# Mutating a minibinder against RsfS

The target is the bacterial ribosomal silencing factor RsfS.

Target sequence: MVTKEKTKNRDMLEKIITYANEKKPDLIKIMNVGKITSLTDYFVIIKGSSNIHLRSIADNIKKKMKENGQNVWHMEGYENAKWILMDYVDIVIHIFDEETYYYYDIESLWGNAEVETLKTGE

Starting binder: SESVFQRLRRRVSPGQPDFRLYLYGIMLYAGQSNPESLPEAYEELYEEESEEALEKFFEALEEVLEKASEEQREKLEKFMEKMLEPFEREQ

Predicted starting complex, target first:
């Protein structure tokens, strides 16, 4: 049961990463936060470029996840597209433009989280 | 002498662009050992965009700040300062 749930989250993570990469973000990082907060199990941090690019990443993730039976629970920041948040309950996706990524520096805020950095195009 | 918490509480309102995103950022930061009351208050605010729900969120956040270690309080206040910067600019 617990093993199956962790496999489900990992499968969701891999799908999210695949769909994000189809729009060629600058980077993707996965932060395992489930042992240090009750908010969620994972943050997926994505750095893109323009507001149009951020929206295209979010649109592709939302569409492809829905096709796999996973609806986003909450989405914020889509219109201004400097920081788009996509809440999938056990996984929360943060899509930043470059300036906003470095401004909030979410990664250092959660410095005790286990971080996995993925190459673009994988 | 006004704390960053009091400044933020004064500036955030339901009519502002991305106000829920800003509150999620606070919750994201405070979520390292968060009491469940803060996520519950955020969800209530998300469902019911009212001044009453916003006040409940800030009351829950105040409790988090009161119980936080000095290290966690400093991190939260630093994050709140960054969130305030756009409101305290002329743009």
């Amino acid at each position: 049961m617990v093993t199956k749930e962790k496999t489900k989250n990992r499968d969701m993570l891999e799908k999210i990463i695949t769909y994000a990469n189809e729009k060629k973000p600058d980077l993707i990082k996965i932060m395992n936060v489930g042992k240090i907060t009750s908010l969620t199990d994972y943050f997926v941090i994505i750095k893109g470029s323009s507001n149009i690019h951020l929206r295209s990443i979010a649109d592709n993730i939302k569409k492809k996840m829905k096709e796999n039976g996973q609806n986003v629970w909450h989405m914020e920041g889509y219109e201004n597209a400097k920081w788009i948040l996509m809440d999938y309950v056990d996984i929360v996706i943060h899509i930043f433009d470059e300036e906003t990524y470095y401004y909030y520096d979410i990664e250092s805020l959660w410095g005790n989280a286990e971080v996995e950095t993925l190459k673009t195009g994988e | 002498s006004e704390s960053v918490f009091q400044r933020l509480r004064r500036r955030v309102s339901p009519g502002q662009p991305d106000f829920r995103l800003y509150l999620y950022g606070i919750m994201l930061y405070a979520g390292q050992s968060n009491p469940e009351s803060l996520p519950e208050a955020y969800e209530e605010l998300y469902e019911e965009e009212s001044e009453e729900a916003l006040e409940k969120f800030f009351e829950a956040l105040e409790e988090v700040l009161e119980k936080a270690s000095e290290e966690q309080r400093e991190k939260l206040e630093k994050f709140m300062e960054k969130m305030l910067e756009p409101f305290e600019r002329e743009q």

None of these binders was made or tested, so every structure and binding effect described here is a prediction.

## Round 1: K75T

K75T left the modelled interaction about the same, and the starting design remained the parent. In the binder's fifth helix, lysine and threonine alike only grazed target L109. Binder L28 lost its packing on target W110 and binder Y46 its hydrogen bond to target H74, at no evident cost.

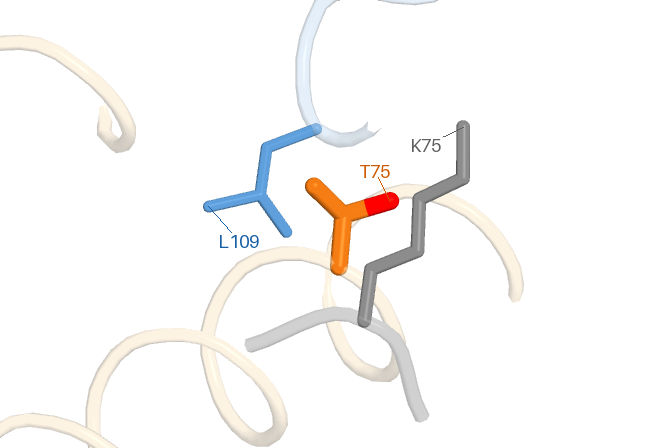
K75T beside target L109, with the old side chain gray, the new one orange and target residues blue. Here and below, any dashes link polar atoms that lie close in one sampled model; only those that persist from model to model count as bonds in the text.

## Round 2: V12I and E40A

With V12I and E40A, the modelled interaction got stronger, and this design became the parent. Neither binder position, 12 in a loop or 40 in helix 3, held a steady target contact before or after. The contacts did not explain the gain, and neither mutation could be credited alone.

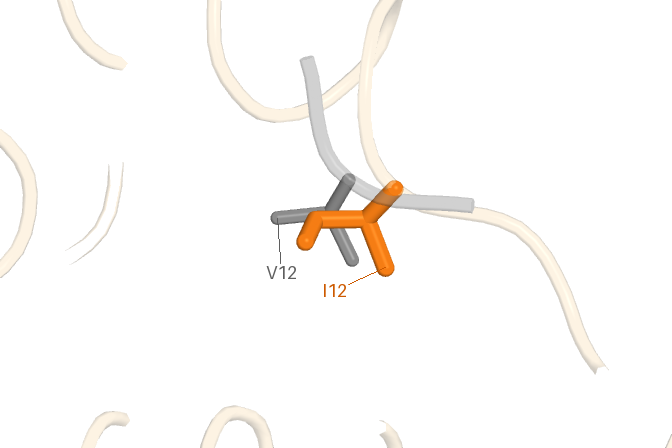
V12I, with no target residue near enough to be drawn.

## Round 3: F5L and Y24H

F5L and Y24H strengthened the modelled interaction, and both were carried forward. Binder position 5, in helix 1, had no steady target contact either way. In helix 2, Y24 had packed against target L85, V92 and H94. Histidine kept L85, packed on target H74 and D87, and hydrogen bonded to D87.

Elsewhere, binder M83 gained target Y104, while binder L28 lost target I106 and W110, and binder Q32 also lost W110. A compact ring offering a hydrogen bond may suit an aspartate beside a hydrophobic patch, though F5L could have contributed.

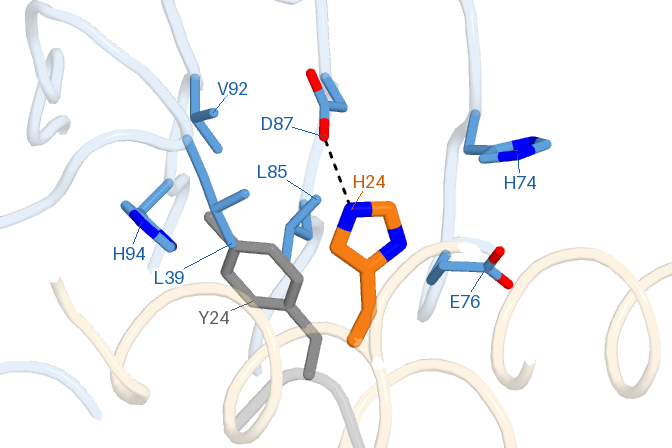
Y24H among target L39, H74, E76, L85, D87, V92 and H94.

## Round 4: E85D

The modelled interaction was essentially unchanged by E85D, which was not kept. E85, in binder helix 5, had hydrogen bonded to target Y103, whereas the shorter aspartate hardly reached it. The backbone of binder G31 gained a hydrogen bond to target T37. Either that compensated or the original bond mattered little.

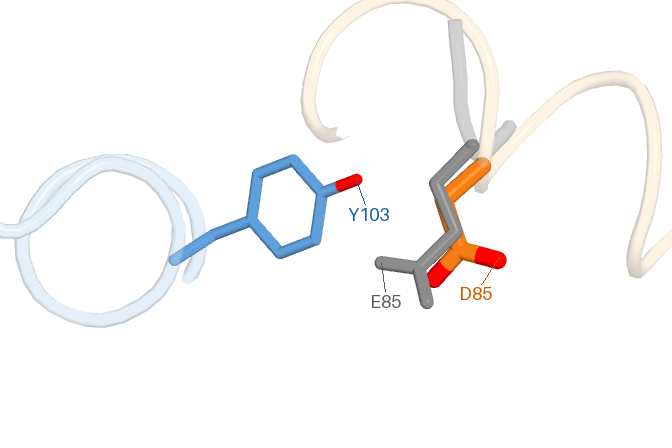
E85D next to target Y103.

## Round 5: G25P

G25P made the modelled interaction stronger and gave a new parent. The glycine, in binder helix 2, had only brushed target W83 and L85, while proline packed against target W83 and I106. Binder F79 shifted its packing from W83 to I106. Proline often disrupts helices, but here its compact nonpolar ring probably filled space that glycine had left empty.

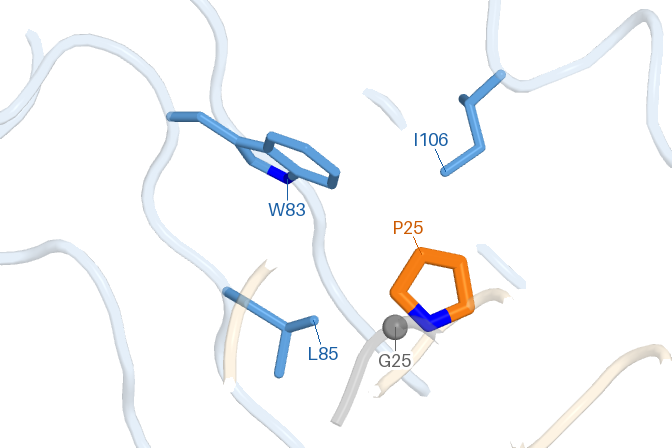
G25P with target W83, L85 and I106.

## Round 6: Q32M and P39F

Together, Q32M and P39F weakened the modelled interaction, so the parent stayed. In binder helix 2, Q32 had rested on target T37, and methionine lay against target I36 and W110 instead. Binder position 39, in helix 3, packed on target L39 as either proline or phenylalanine. Binder D18, in a loop, packed on target G77 and came close to the like charge of target E76. This round alone could not assign the loss to either mutation.

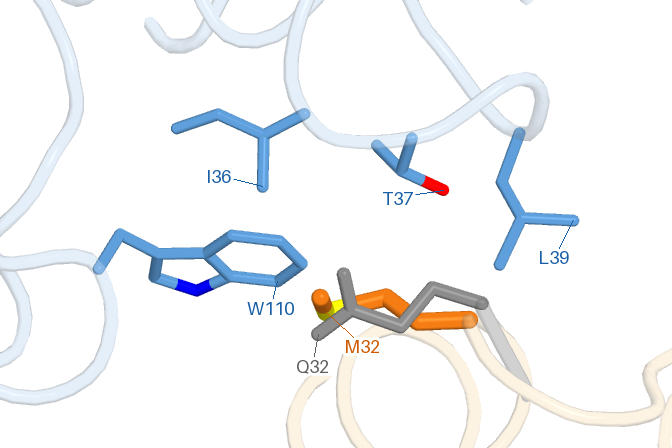
Q32M near target I36, T37, L39 and W110.

## Round 7: Q32M and K67G

Pairing Q32M with K67G made no real difference to the modelled interaction, and neither was adopted. Binder M32 retained target T37 and added target I36 and W110. Position 67, in binder helix 4, had no steady target contact as lysine or glycine. Glycine tends to destabilize helices, so it might have masked a benefit from methionine.

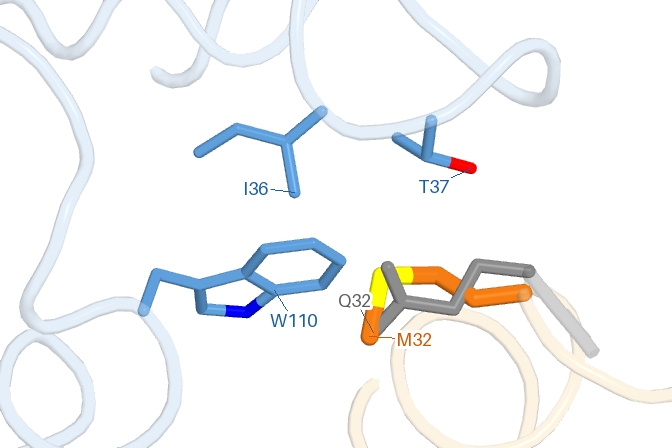
Q32M alongside target I36, T37 and W110.

## Round 8: Q32M

Q32M alone also left the modelled interaction about level, and the parent kept its glutamine. Methionine again packed on target I36, T37 and W110, so this wider nonpolar contact brought no clear benefit even without K67G. The result also pointed to P39F, alone or in combination, as the likely problem in round 6.

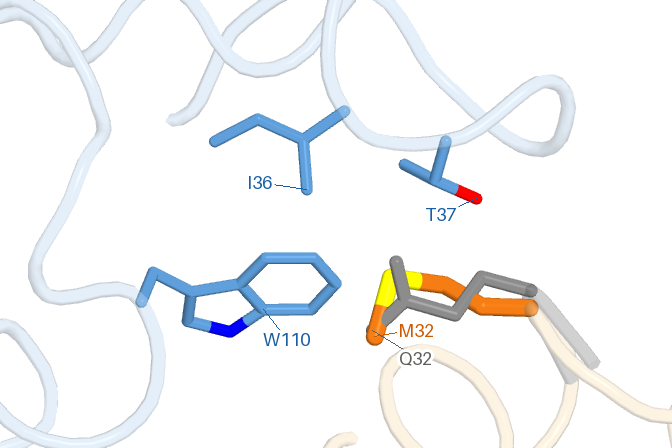
Q32M with target I36, T37 and W110 around it.

## Round 9: L21N and K75E

The modelled interaction became much weaker with L21N and K75E, and both were dropped. L21, in binder helix 2, had packed on target E76, W83 and L85. Asparagine lost L85, although it hydrogen bonded to the backbone of target G77 and W83. Binder position 75 stayed peripheral, skimming target S108 and L109 instead of L109, G111 and N112. Putting a polar amide on a hydrophobic patch was the likelier cause, but the charge reversal at 75 could not be excluded.

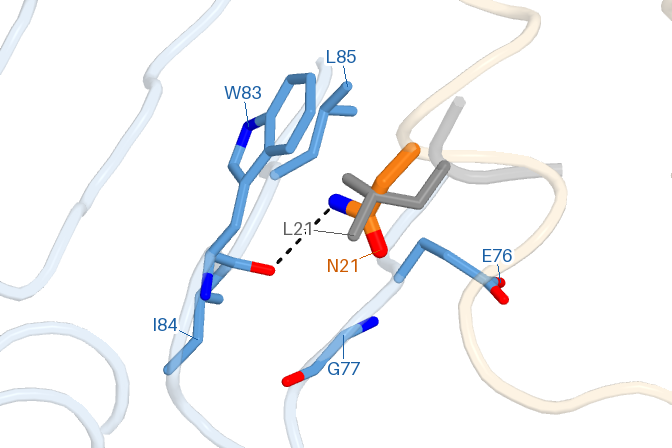
L21N facing target E76, G77, W83, I84 and L85.

## Round 10: P25V and L76A

P25V with L76A weakened the modelled interaction sharply, and the parent stood. Valine at binder position 25 kept target W83 but lost I106. In binder helix 5, alanine gave up the faint touch of L76 on target L109.

Binder R20 lost its salt bridge to target E76, and binder Y22 its packing on target W83. Binder H24 traded target V92 for H74 and D87, while binder D18 gained packing on target N80. These shifts suggested that helix 2 sat differently, whether from the branched valine or from poorer internal packing without L76.

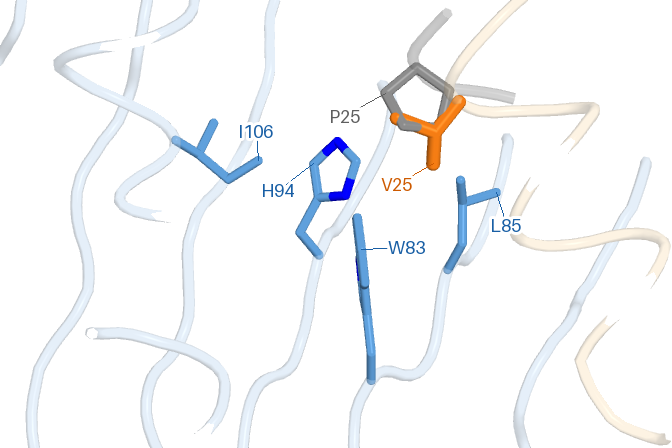
P25V amid target W83, L85, H94 and I106.

## Round 11: H24R

H24R gave a weaker modelled interaction, so histidine was retained. Arginine turned the hydrogen bond with target D87 into a salt bridge and kept target L85, but lost V92. Binder D18 also lost its hydrogen bond to target N80, settling on target G77 and near the like-charged E76. Compact fit apparently mattered more here than charge pairing.

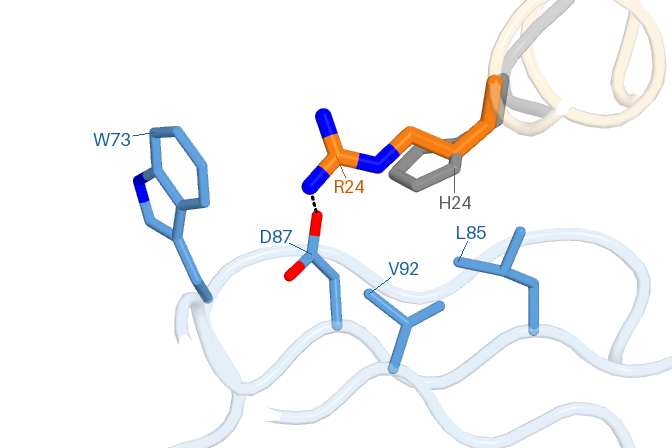
H24R with target W73, L85, D87 and V92.

## Round 12: P35D and Y42W

After P35D and Y42W, the modelled interaction was weaker, and neither was kept. Binder P35, in a loop, had lightly touched target S38 and L39, and binder Y42, in helix 3, had grazed target H74 and E76. Neither replacement made a steady contact. Binder Q32 gained target I36, and binder D18 again approached target E76. Such small changes did not clearly explain the loss.

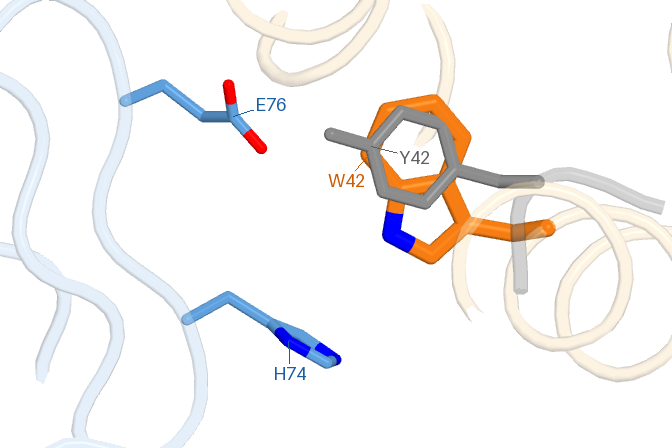
Y42W near target H74 and E76.

## Round 13: L21K and K75S

L21K and K75S left the modelled interaction far weaker and were discarded. Binder K21 still packed on target E76, W83 and L85, and it added hydrogen bonds from its own backbone to E76 and to the backbone of W83. Binder S75 had no steady contact. Binder D18 lost its bond to target N80 and neared target E76.

Partly burying a charge may have cost more than the new bonds returned. Since K75T had been harmless earlier, suspicion fell mainly on position 21, as in round 9, though neither round isolated it.

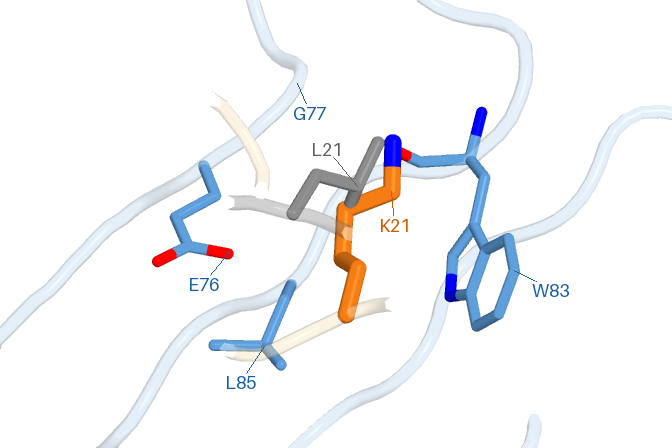
L21K against target E76, G77, W83 and L85.

## Round 14: K82Y

K82Y on its own made the modelled interaction much weaker, and the parent was unchanged. K82, in binder helix 5, had packed on target Y103 and Y104, hydrogen bonded through its backbone to Y103, and bonded to the backbone of Y104. Tyrosine lost all of this and lay on target D105, while binder E85 gained packing on Y103. A rigid ring seemingly could not replace a flexible chain ending in an amine.

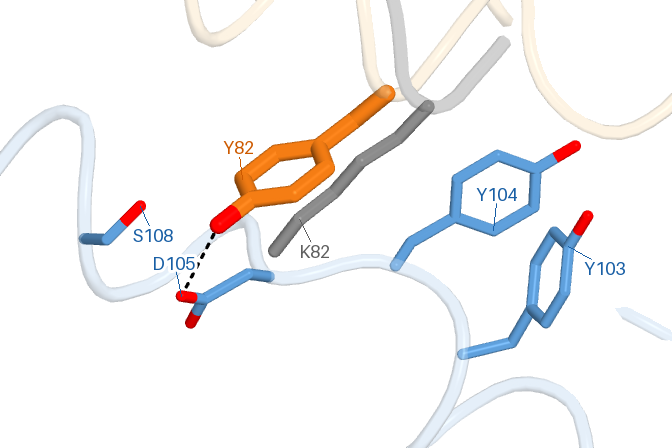
K82Y beside target Y103, Y104, D105 and S108.

## Round 15: L28V and Y29M

The combination of L28V and Y29M greatly weakened the modelled interaction and was not carried forward. In binder helix 2, L28 had packed on target L39 and F43. Valine kept F43 but swapped L39 for T37 and W110. Methionine at 29 touched target L109 and W110, as tyrosine had, and binder D18 drew near target E76. Shorter reach at 28 or the missing aromatic ring at 29 may have loosened the fit, although both positions stayed hydrophobic.

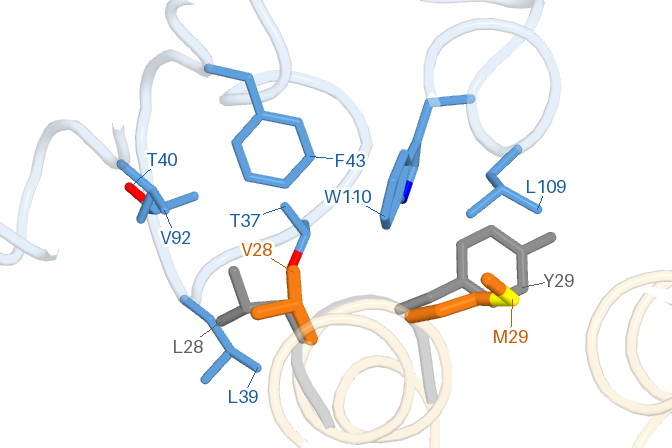
L28V and Y29M among target T37, L39, T40, F43, V92, L109 and W110.

## Round 16: K75L and K82L

With K75L and K82L, the modelled interaction weakened, so both lysines stayed. Binder L75 only skimmed target S108 and L109. Binder L82 preserved the packing on target Y103 and Y104 and its backbone bond to Y103, but had no amine to bond with the backbone of Y104. That was a plausible cause, though K75L came with it and binder D18 also moved toward target E76 and G77.

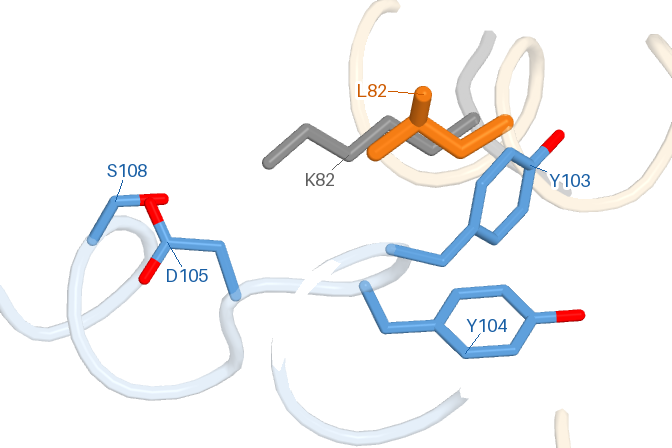
K82L with target Y103, Y104, D105 and S108.

## Round 17: R20Y and F79I

R20Y and F79I made the modelled interaction far weaker, and the parent was retained. R20, in binder helix 2, had packed and formed a salt bridge with target E76. F79, in binder helix 5, had packed on target I106 and L109. The mutant could not be placed reliably on the target, so its contacts were unknown. Losing the charge pair, the aromatic packing or both could have been responsible.

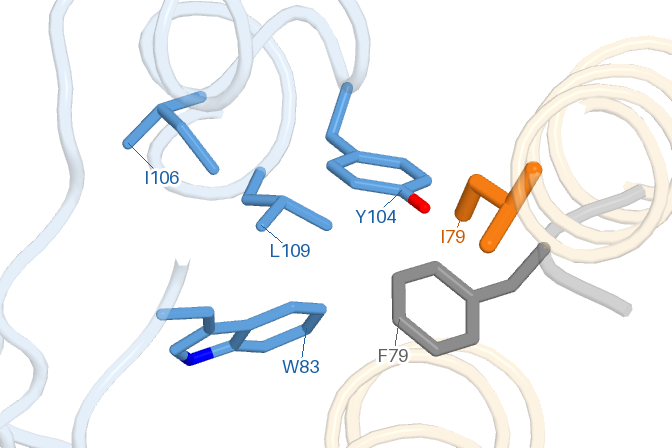
F79I near target W83, Y104, I106 and L109.

## Round 18: K82I

K82I weakened the modelled interaction and was not adopted. Isoleucine packed only on target Y104, without lysine's hydrogen bonds. Binder F79 lost target I106, binder E85 gained packing on target Y103, and binder D18 approached target E76. Every replacement at 82 had lost the bond to the Y104 backbone, supporting the inference that lysine's amine mattered.

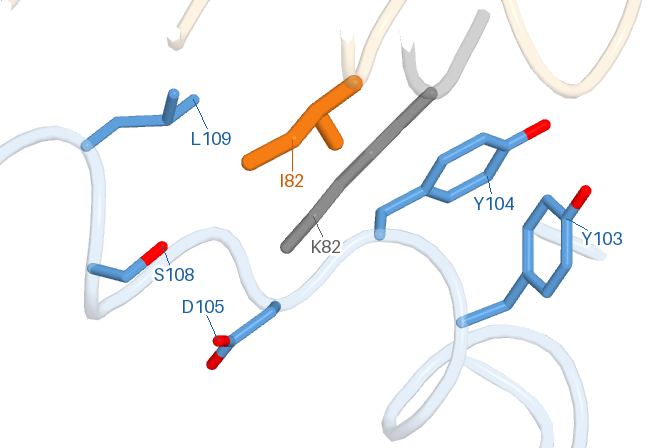
K82I among target Y103, Y104, D105, S108 and L109.

## The best design

The round 5 parent finished best, carrying F5L, V12I, Y24H, G25P and E40A. Its modelled interaction was much stronger than the starting design's, and its interface was predicted with confidence.

Final binder: SESVLQRLRRRISPGQPDFRLYLHPIMLYAGQSNPESLPAAYEELYEEESEEALEKFFEALEEVLEKASEEQREKLEKFMEKMLEPFEREQ

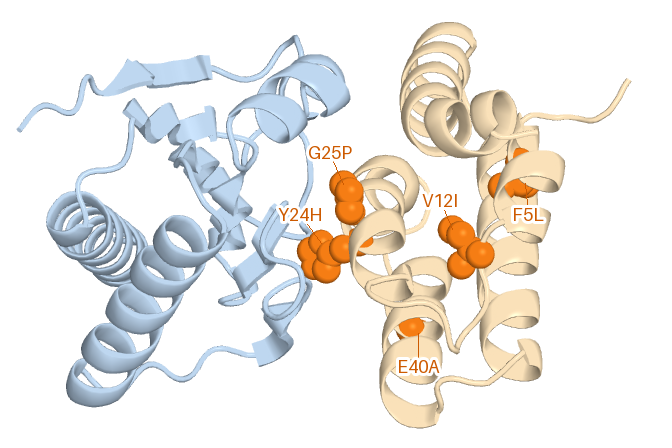
The whole final complex, with the target pale blue, the binder pale orange and side chains that differ from the start shown as orange spheres.

## What RsfS wants from a binder

The predictions favored close nonpolar packing from binder helix 2: L21 on target W83 and L85, a compact P25 on W83 and I106, L28 on L39 and F43, and an aromatic Y29 on L109 and W110. In helix 5, binder F79 covered target I106 and L109. Of these positions, only 25 was changed alone, so the other preferences were less certain.

Around that core, the predictions favored well-fitted polar groups: binder H24 bonding to target D87, and binder K82 lying along target Y103 and Y104 while bonding to the Y104 backbone. The best design also paired binder R20 with target E76 and binder D18 with target N80. Methionine at binder 32, threonine at 75 and aspartate at 85 were tolerated without benefit.

The predictions argued against arginine at binder 24, hydrophobic replacements at 82 and, more tentatively, polar residues at 21, phenylalanine at 39 and smaller side chains at 28, 29 or 79. Binder D18 sat near target E76 in many weaker designs, making that like-charge pairing worth avoiding, though it may have been a symptom rather than a cause.